# Nanobody variants against a gamma-butyrobetaine hydroxylase-like domain protein

The target was the gamma-butyrobetaine hydroxylase-like N-terminal domain-containing protein from Acuticoccus.

Target sequence: MQPIPWPTRLTVNRDHSVLTVDYDDGTRHAVSAELLRVMTPSAERTGHGARQVIGGKRGVTIRSIDPVGRYAVRIGFDDGHDTGLYTFETLHNLGTSPDELFAAYEAELAKVALSRDRPGIAPAPS

Starting nanobody, numbered sequentially along the chain: DVQLVESGGGLVQPGGSLRLSCAASGFTSDDYTLGWFRQAPGKEREFIGAIDVLSGLPFYAVSVKGRFTISRDNSKNTLYLQMNSLRPEDTAVYYCAAASGGALFYEESFDYWGQGTLVTVSS

Co-folded model of the target and the binder:
């Protein structure tokens, strides 16, 4: 059972760069496509053994959002990644403090010699 | 007021194709979502897919993704559902629906409904 408010609307902006989620408590979150992509809950990021840091995703866009059950969506991106299953809880977490999450992500990129423009995947620093 | 009129339903063999249309009128802005639902006998109304008019981004239920395609004719305000590789379990009354602004995939998110068009898939 989710402890968060229920989403009532999902909207993607015209250039497909931002997902907006409206909730039944009046909360509205905006989550960038890049943040969704680099925080993917798929095995690409969560991996066997160690969490991965994903670079080179500046300007990535959302290609598809498809419901899975009643509590999640699968989000596909223009780079071909479509294996991330985002629960409504995950979307809410990403939307709560997206700037702080993104700043932490940028710091991790620097530690593994990646950037928003340098493609690659590396184990997250300890 | 918003009006939605479906057409194109009928009898089709398994593996066949059918294209449904929904003529939409009465919207006062371009910030709305158009979608398709279906209801088989004795079952709850099921989300099929929708398209957000502003973004043009379609989204689909897993049960139909890859087989059904939603498109829209901007000049005629007509929503289409192209159904391919039809199966007997696709037999249902198909409804066009609309919501002001964005919508989630629950029927409660949609404010306006057509009367439905019957699709029967049988061998």
């Amino acid at each position: 059972m989710q402890p968060i408010p229920w989403p009532t609307r999902l909207t993607v902006n015209r250039d497909h760069s931002v997902l907006t989620v409206d909730y039944d408590d009046g909360t509205r979150h905006a989550v960038s496509a890049e943040l969704l992509r680099v925080m993917t809950p798929s095995a690409e990021r969560t991996g066997h053994g160690a969490r991965q840091v994903i670079g080179g995703k500046r300007g990535v866009t959302i290609r598809s959002i498809d419901p899975v059950g009643r509590y999640a969506v699968r989000i596909g991106f223009d780079d071909g990644h479509d294996t991330g299953l985002y629960t409504f809880e995950t979307l809410h977490n990403l939307g709560t403090s997206p700037d702080e999450l993104f700043a932490a992500y940028e710091a991790e990129l620097a530690k593994v010699a990646l950037s928003r423009d340098r493609p690659g995947i590396a184990p997250a620093p300890s | 007021d918003v009006q939605l009129v479906e057409s194109g339903g009928g009898l089709v063999q398994p593996g066949g194709s059918l294209r449904l249309s929904c003529a939409a009128s009465g919207f006062t802005s371009d910030d709305y979502t158009l979608g398709w639902f279906r209801q088989a006998p004795g079952k709850e109304r099921e989300f099929i897919g929708a398209i957000d008019v502003l973004s043009g981004l379609p989204f689909y239920a897993v049960s139909v993704k890859g087989r059904f395609t939603i498109s829209r004719d901007n000049s005629k305000n007509t929503l289409y559902l192209q159904m391919n590789s039809l199966r007997p379990e696709d037999t249902a009354v198909y409804y066009c629906a609309a919501a002001s602004g964005g919508a989630l995939f629950y029927e409660e998110s949609f404010d306006y409904w057509g009367q439905g068009t019957l699709v029967t898939v049988s061998s």

All structures and binding outcomes described here came from computation, not from measurement.

## F105P

Predicted affinity fell with F105P, in the binder's CDR3. The phenylalanine had rested against target P67 and F88, whereas the proline variant could not be placed on the target with confidence. Losing the aromatic ring, constraining the backbone or both may have been responsible.

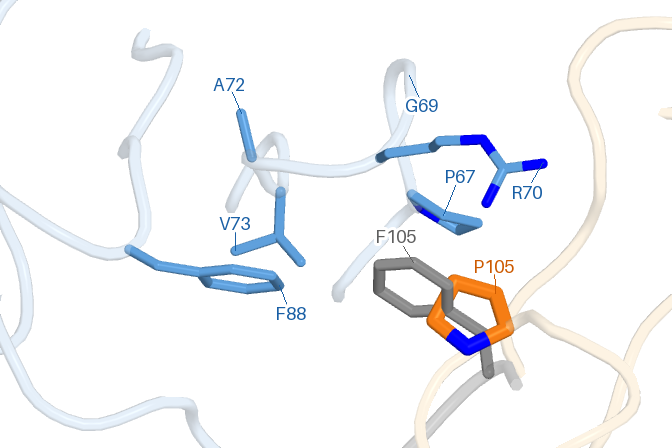
F105P beside target P67, R70 and F88, with the old side chain in gray, the new one in orange and target residues in blue. These views use one predicted model apiece and draw its polar contacts as dashes; only those that persist from model to model count as bonds in the text.

## F105Y

The more conservative F105Y also lowered predicted affinity. No reliable binding geometry emerged, so the fate of the contacts with target P67 and F88 was unknown. Tyrosine adds only a hydroxyl, which may have been hard to accommodate among these nonpolar neighbors.

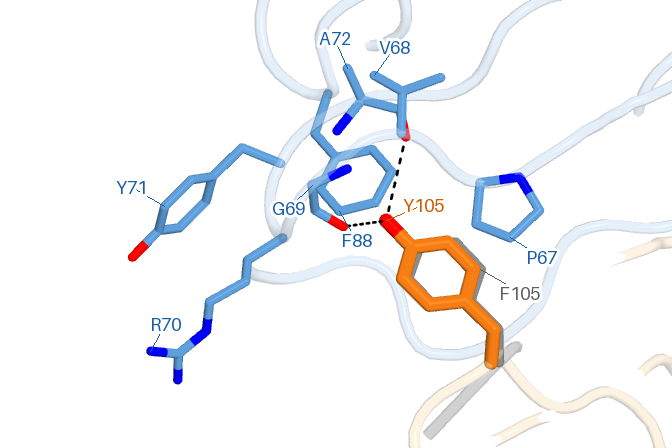
F105Y with target P67, G69, R70 and F88.

## P58K

P58K, in CDR2, raised predicted affinity, and this variant became the parent for further substitutions. Proline had only grazed target I65, and lysine was similarly peripheral to I65 and D66. Elsewhere, binder L57 gained contact with target T11 and binder L104 with target R9, while binder S55 stopped leaning on target V12. A freer backbone or a positive charge near D66 could have helped, but the contacts gave no clear explanation.

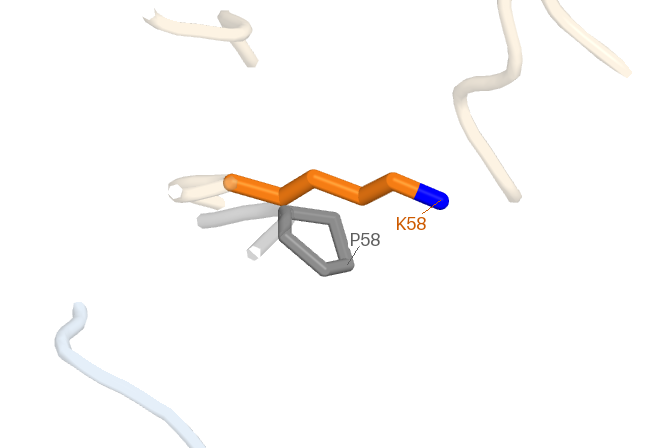
P58K, with no target residue near enough to be shown.

## L104I

Predicted affinity fell sharply with L104I in CDR3. Leucine had lain along target P7, T8, R9 and L10, at the start of a strand, and the variant's placement was uncertain. Isoleucine is equally hydrophobic but branches closer to the backbone, a shape this parent apparently accommodated poorly.

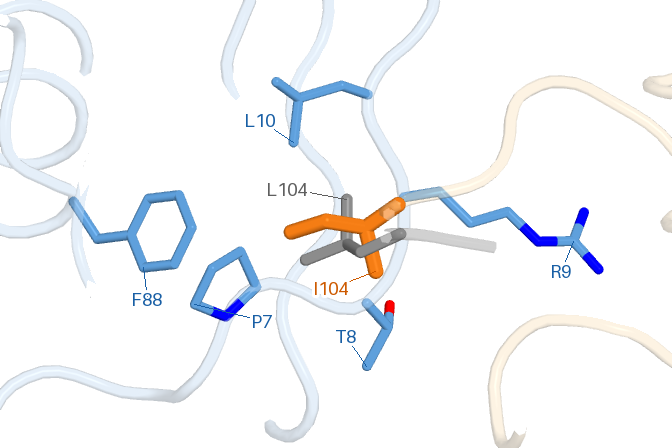
L104I with target P7 through L10 and F88.

## F59S

The CDR2 substitution F59S produced a large rise in predicted affinity and was carried forward. Phenylalanine had made nonpolar contacts with target L10 and I65. Serine instead hydrogen-bonded to the I65 backbone, and the nanobody shifted on the target.

Binder S55 gained a backbone hydrogen bond to target H16, and binder L57 exchanged target T11 for H16 and R63. Binder D31 and D52 lost their salt bridges to target R9. The small polar side chain probably allowed a fit against the strand that outweighed those losses.

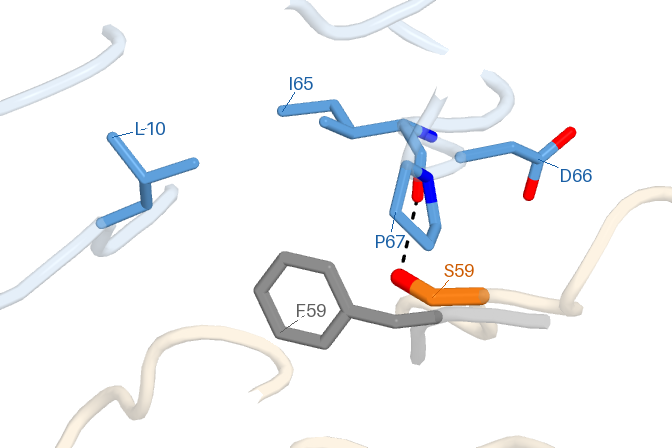
F59S with target L10, I65, D66 and P67.

## D52Q

With D52Q, also in CDR2, predicted affinity rose, making D52Q/P58K/F59S the parent. Aspartate had been left without a steady partner, whereas glutamine hydrogen-bonded to the backbone of target L10 and V12. Its longer reach and its ability to both donate and accept hydrogen bonds likely suited this strand.

Binder G102 also traded its bond to target R9 for bonds to the L10 backbone and T11. Contacts of binder L57 with target R63 and of binder F105 with target L10 were lost.

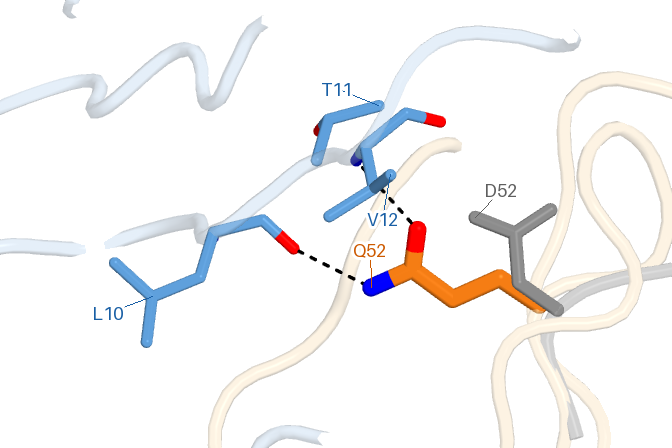
D52Q with target L10, T11 and V12.

## S59F

Restoring phenylalanine through S59F caused a steep fall in predicted affinity. Nonpolar contact replaced the hydrogen bond to target I65. The main-chain bond with target L10 passed from binder G102 to A103, G102 returned to target R9, and binder L57 swapped target S64 for R63. Serine was thus preferred with either residue tried at binder position 52, perhaps because the ring disturbed the alignment along both target strands.

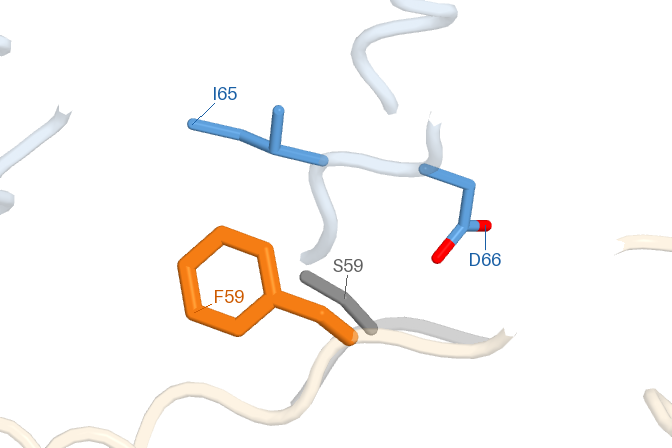
S59F with target I65 and D66.

## L57Y

L57Y, in CDR2, greatly reduced predicted affinity. Tyrosine kept leucine's contacts with target V12, S64 and I65 and added a hydrogen bond to the I65 backbone, while binder F105 regained target L10. These contacts did not explain the fall, although the larger ring may have introduced strain.

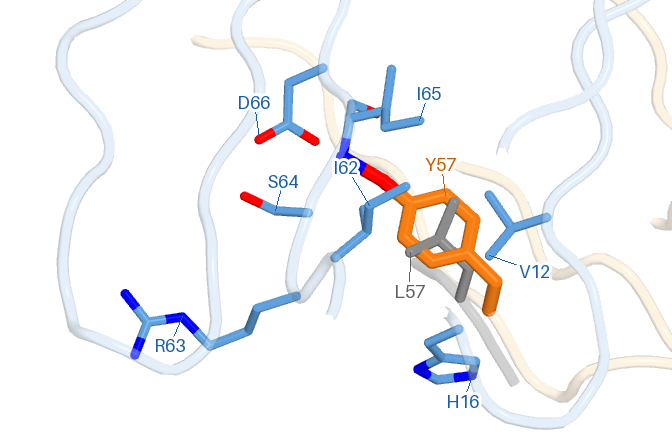
L57Y with target V12, H16 and I62 through D66.

## F105E

Predicted affinity dropped with F105E. In this parent, phenylalanine lay against target I65 and P67, and glutamate retained only P67. Placing a charge on this nonpolar patch probably cost both hydrophobic contact and favorable hydration. As with the proline and tyrosine variants, phenylalanine was preferred.

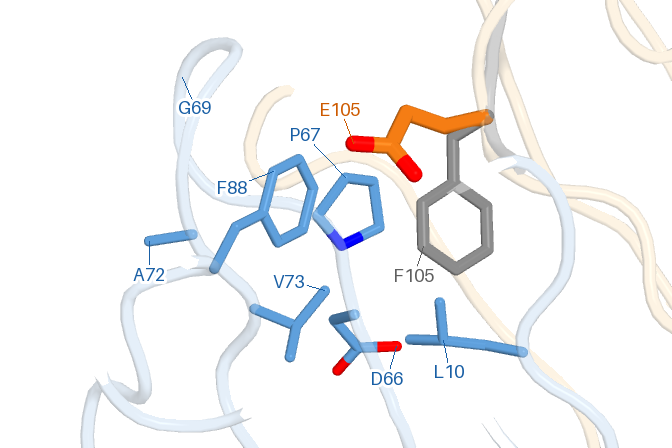
F105E with target L10, P67, V73 and F88.

## S100Q

S100Q, in CDR3, left predicted affinity essentially unchanged and was not retained. Serine and glutamine each made only glancing contact with target R9, suggesting that this side chain contributed little to the interface.

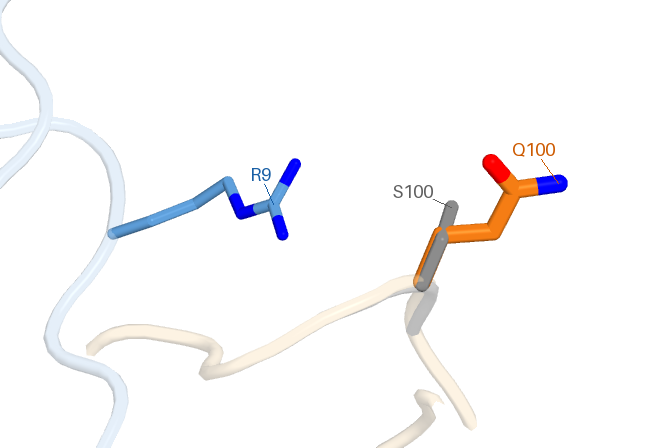
S100Q with target R9.

## L57I

Predicted affinity held steady with L57I, and the parent kept leucine. Isoleucine preserved contact with target V12 and S64, lost I65, and reached H16, I62 and R63. The broader footprint brought no advantage. Taken with the tyrosine variant, this suggested that a medium-sized aliphatic side chain mattered more than its exact partners.

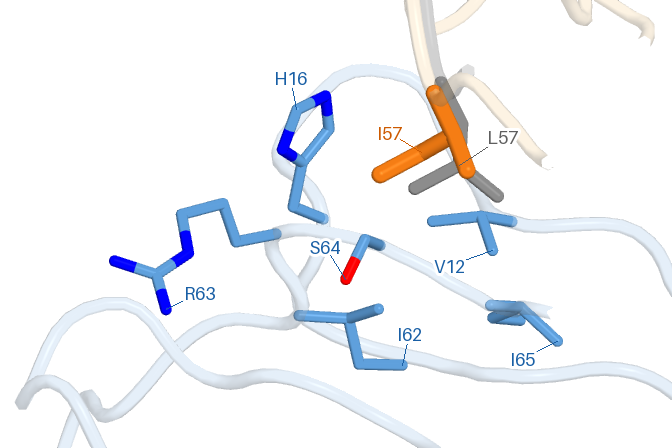
L57I with target V12, H16 and I62 through I65.

## G102I

A large fall in predicted affinity followed G102I in CDR3. The glycine backbone had hydrogen-bonded to the main chain of target L10 and to T11. Isoleucine touched both residues but made neither bond, so its bulk probably kept the binder backbone from pairing with the strand.

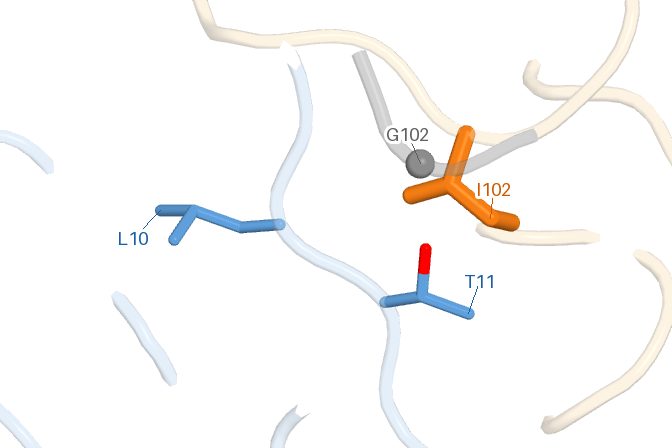
G102I with target L10 and T11.

## G102L

G102L lowered predicted affinity too, though less severely. The hydrogen bonds to target L10 and T11 gave way to contact with R9, and binder L57 picked up target R63. Leucine branches farther from the backbone than isoleucine and may have been easier to accommodate, without replacing what glycine supplied.

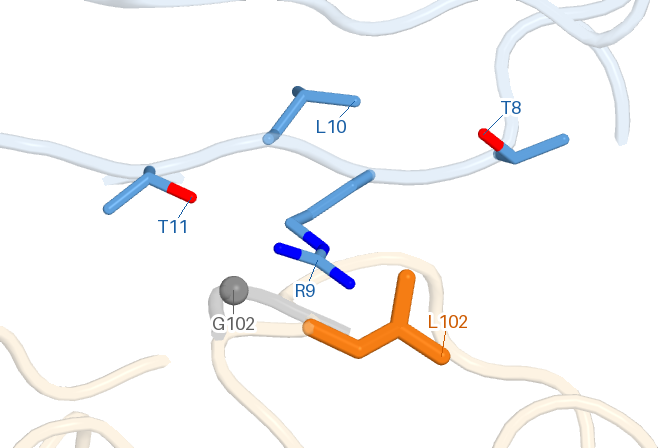
G102L with target T8 through T11.

## S100D

S100D made no appreciable difference to predicted affinity and was not carried forward. Where serine had only skimmed target R9, the variant formed a backbone hydrogen bond to it, but no salt bridge appeared despite the opposite charges. Target L10 gained contact with binder F105 and lost its main-chain bond to binder G102, so gains and losses may have canceled.

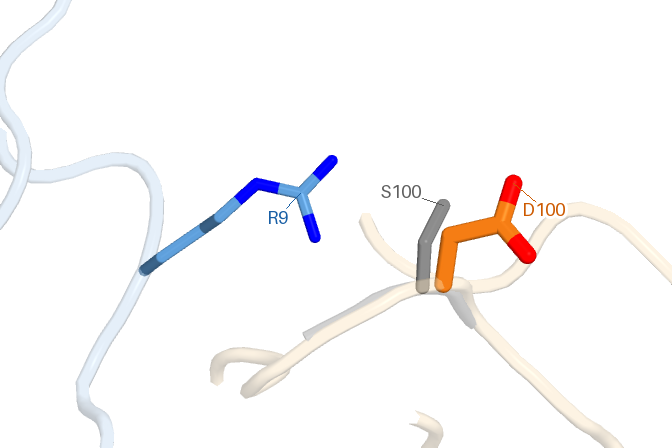
S100D with target R9.

## L104I on the D52Q/P58K/F59S parent

On this parent, L104I left predicted affinity about level, and leucine stayed. Of leucine's contacts with target P7 through L10, isoleucine kept only T8, while binder Y106 gained contact with target W6. The same substitution had been very costly before F59S and D52Q. Their added hydrogen bonds may have made the interface less dependent on position 104, although neither was isolated as the cause.

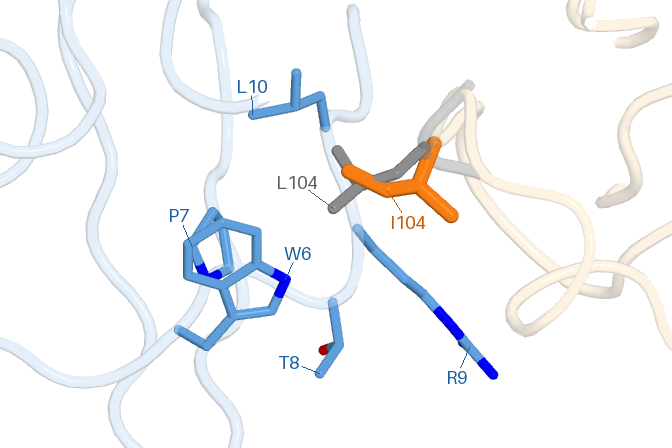
L104I with target W6 through L10.

## G102P

Predicted affinity fell steeply with G102P. Proline sat against target T11 without glycine's hydrogen bonds. Binder Q52 also lost its bond to target V12, while binder Y106 gained contact with target T8. Proline has no backbone NH and restricts loop shape, both plausible obstacles to pairing with a strand.

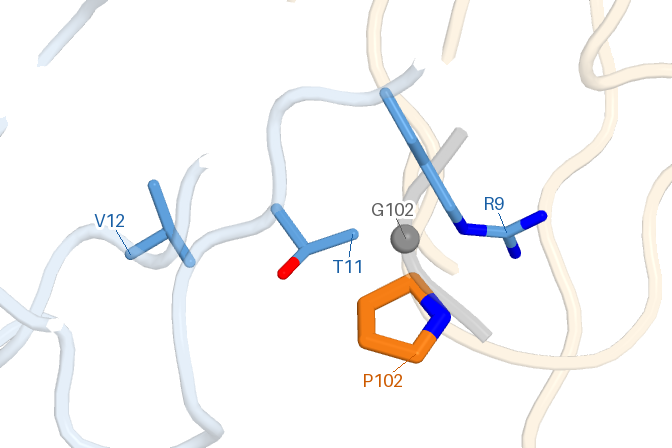
G102P with target R9, T11 and V12, the parent superposed on the variant's pose.

## G102D

G102D likewise brought a large drop in predicted affinity. Aspartate contacted target T11, but glycine's bonds to L10 and T11 disappeared. So did the bond from binder Q52 to target V12 and the contact of binder L104 with target T8. Since aliphatic, cyclic and acidic replacements all fared worse, the position appeared to depend on glycine's small size or flexibility.

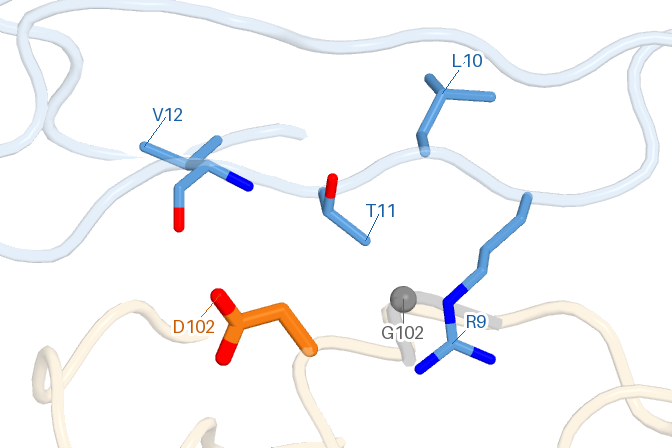
G102D with target R9 through V12.

## S59Q

S59Q reduced predicted affinity. Serine's hydrogen bond to the target I65 backbone was lost, and glutamine only brushed I65 and D66. Polarity alone seemed insufficient, as glutamine was probably too long to place its amide where the serine hydroxyl had been.

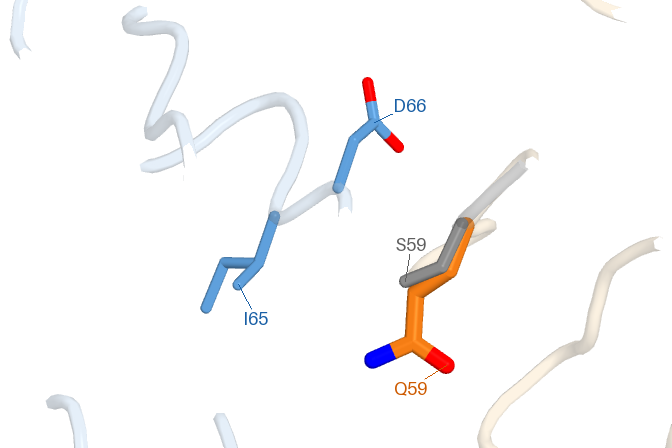
S59Q with target I65 and D66.

## D52Q/P58K/F59S

The best design overall was D52Q/P58K/F59S, with a confidently modelled interface and a predicted affinity far above that of the starting nanobody.

Final sequence: DVQLVESGGGLVQPGGSLRLSCAASGFTSDDYTLGWFRQAPGKEREFIGAIQVLSGLKSYAVSVKGRFTISRDNSKNTLYLQMNSLRPEDTAVYYCAAASGGALFYEESFDYWGQGTLVTVSS

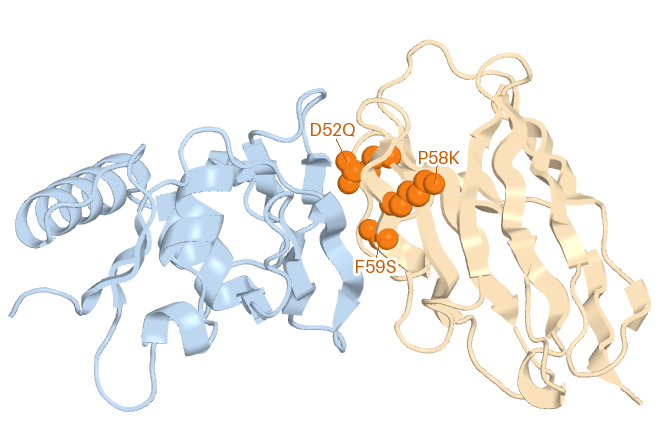
The whole complex, with the target in pale blue, the binder in pale orange and the D52Q/P58K/F59S side chains as orange spheres.

## What the predictions favored

The predictions favored a binder that hydrogen-bonded to the target backbone along L10 to V12 and around I65. This called for glutamine rather than aspartate at binder position 52, a small hydroxyl side chain at 59, and glycine at 102.

Hydrophobic binder residues flanked those bonds. Position 57 accepted leucine or isoleucine against target V12 and S64, and position 105 favored phenylalanine against target I65 and P67. Leucine was the safer choice at 104, where tolerance of isoleucine depended on the parent. At the margin, lysine was preferred to proline at 58, and position 100 accepted serine, glutamine or aspartate. Binder L54 and S55 met target V12, R14 and H16, and framework F47, Y60 and K65 engaged target D66 and P67, but none was varied.

The substitutions to avoid, by these predictions, were larger side chains at binder positions 59 and 102, tyrosine at 57, and proline, tyrosine or glutamate at 105.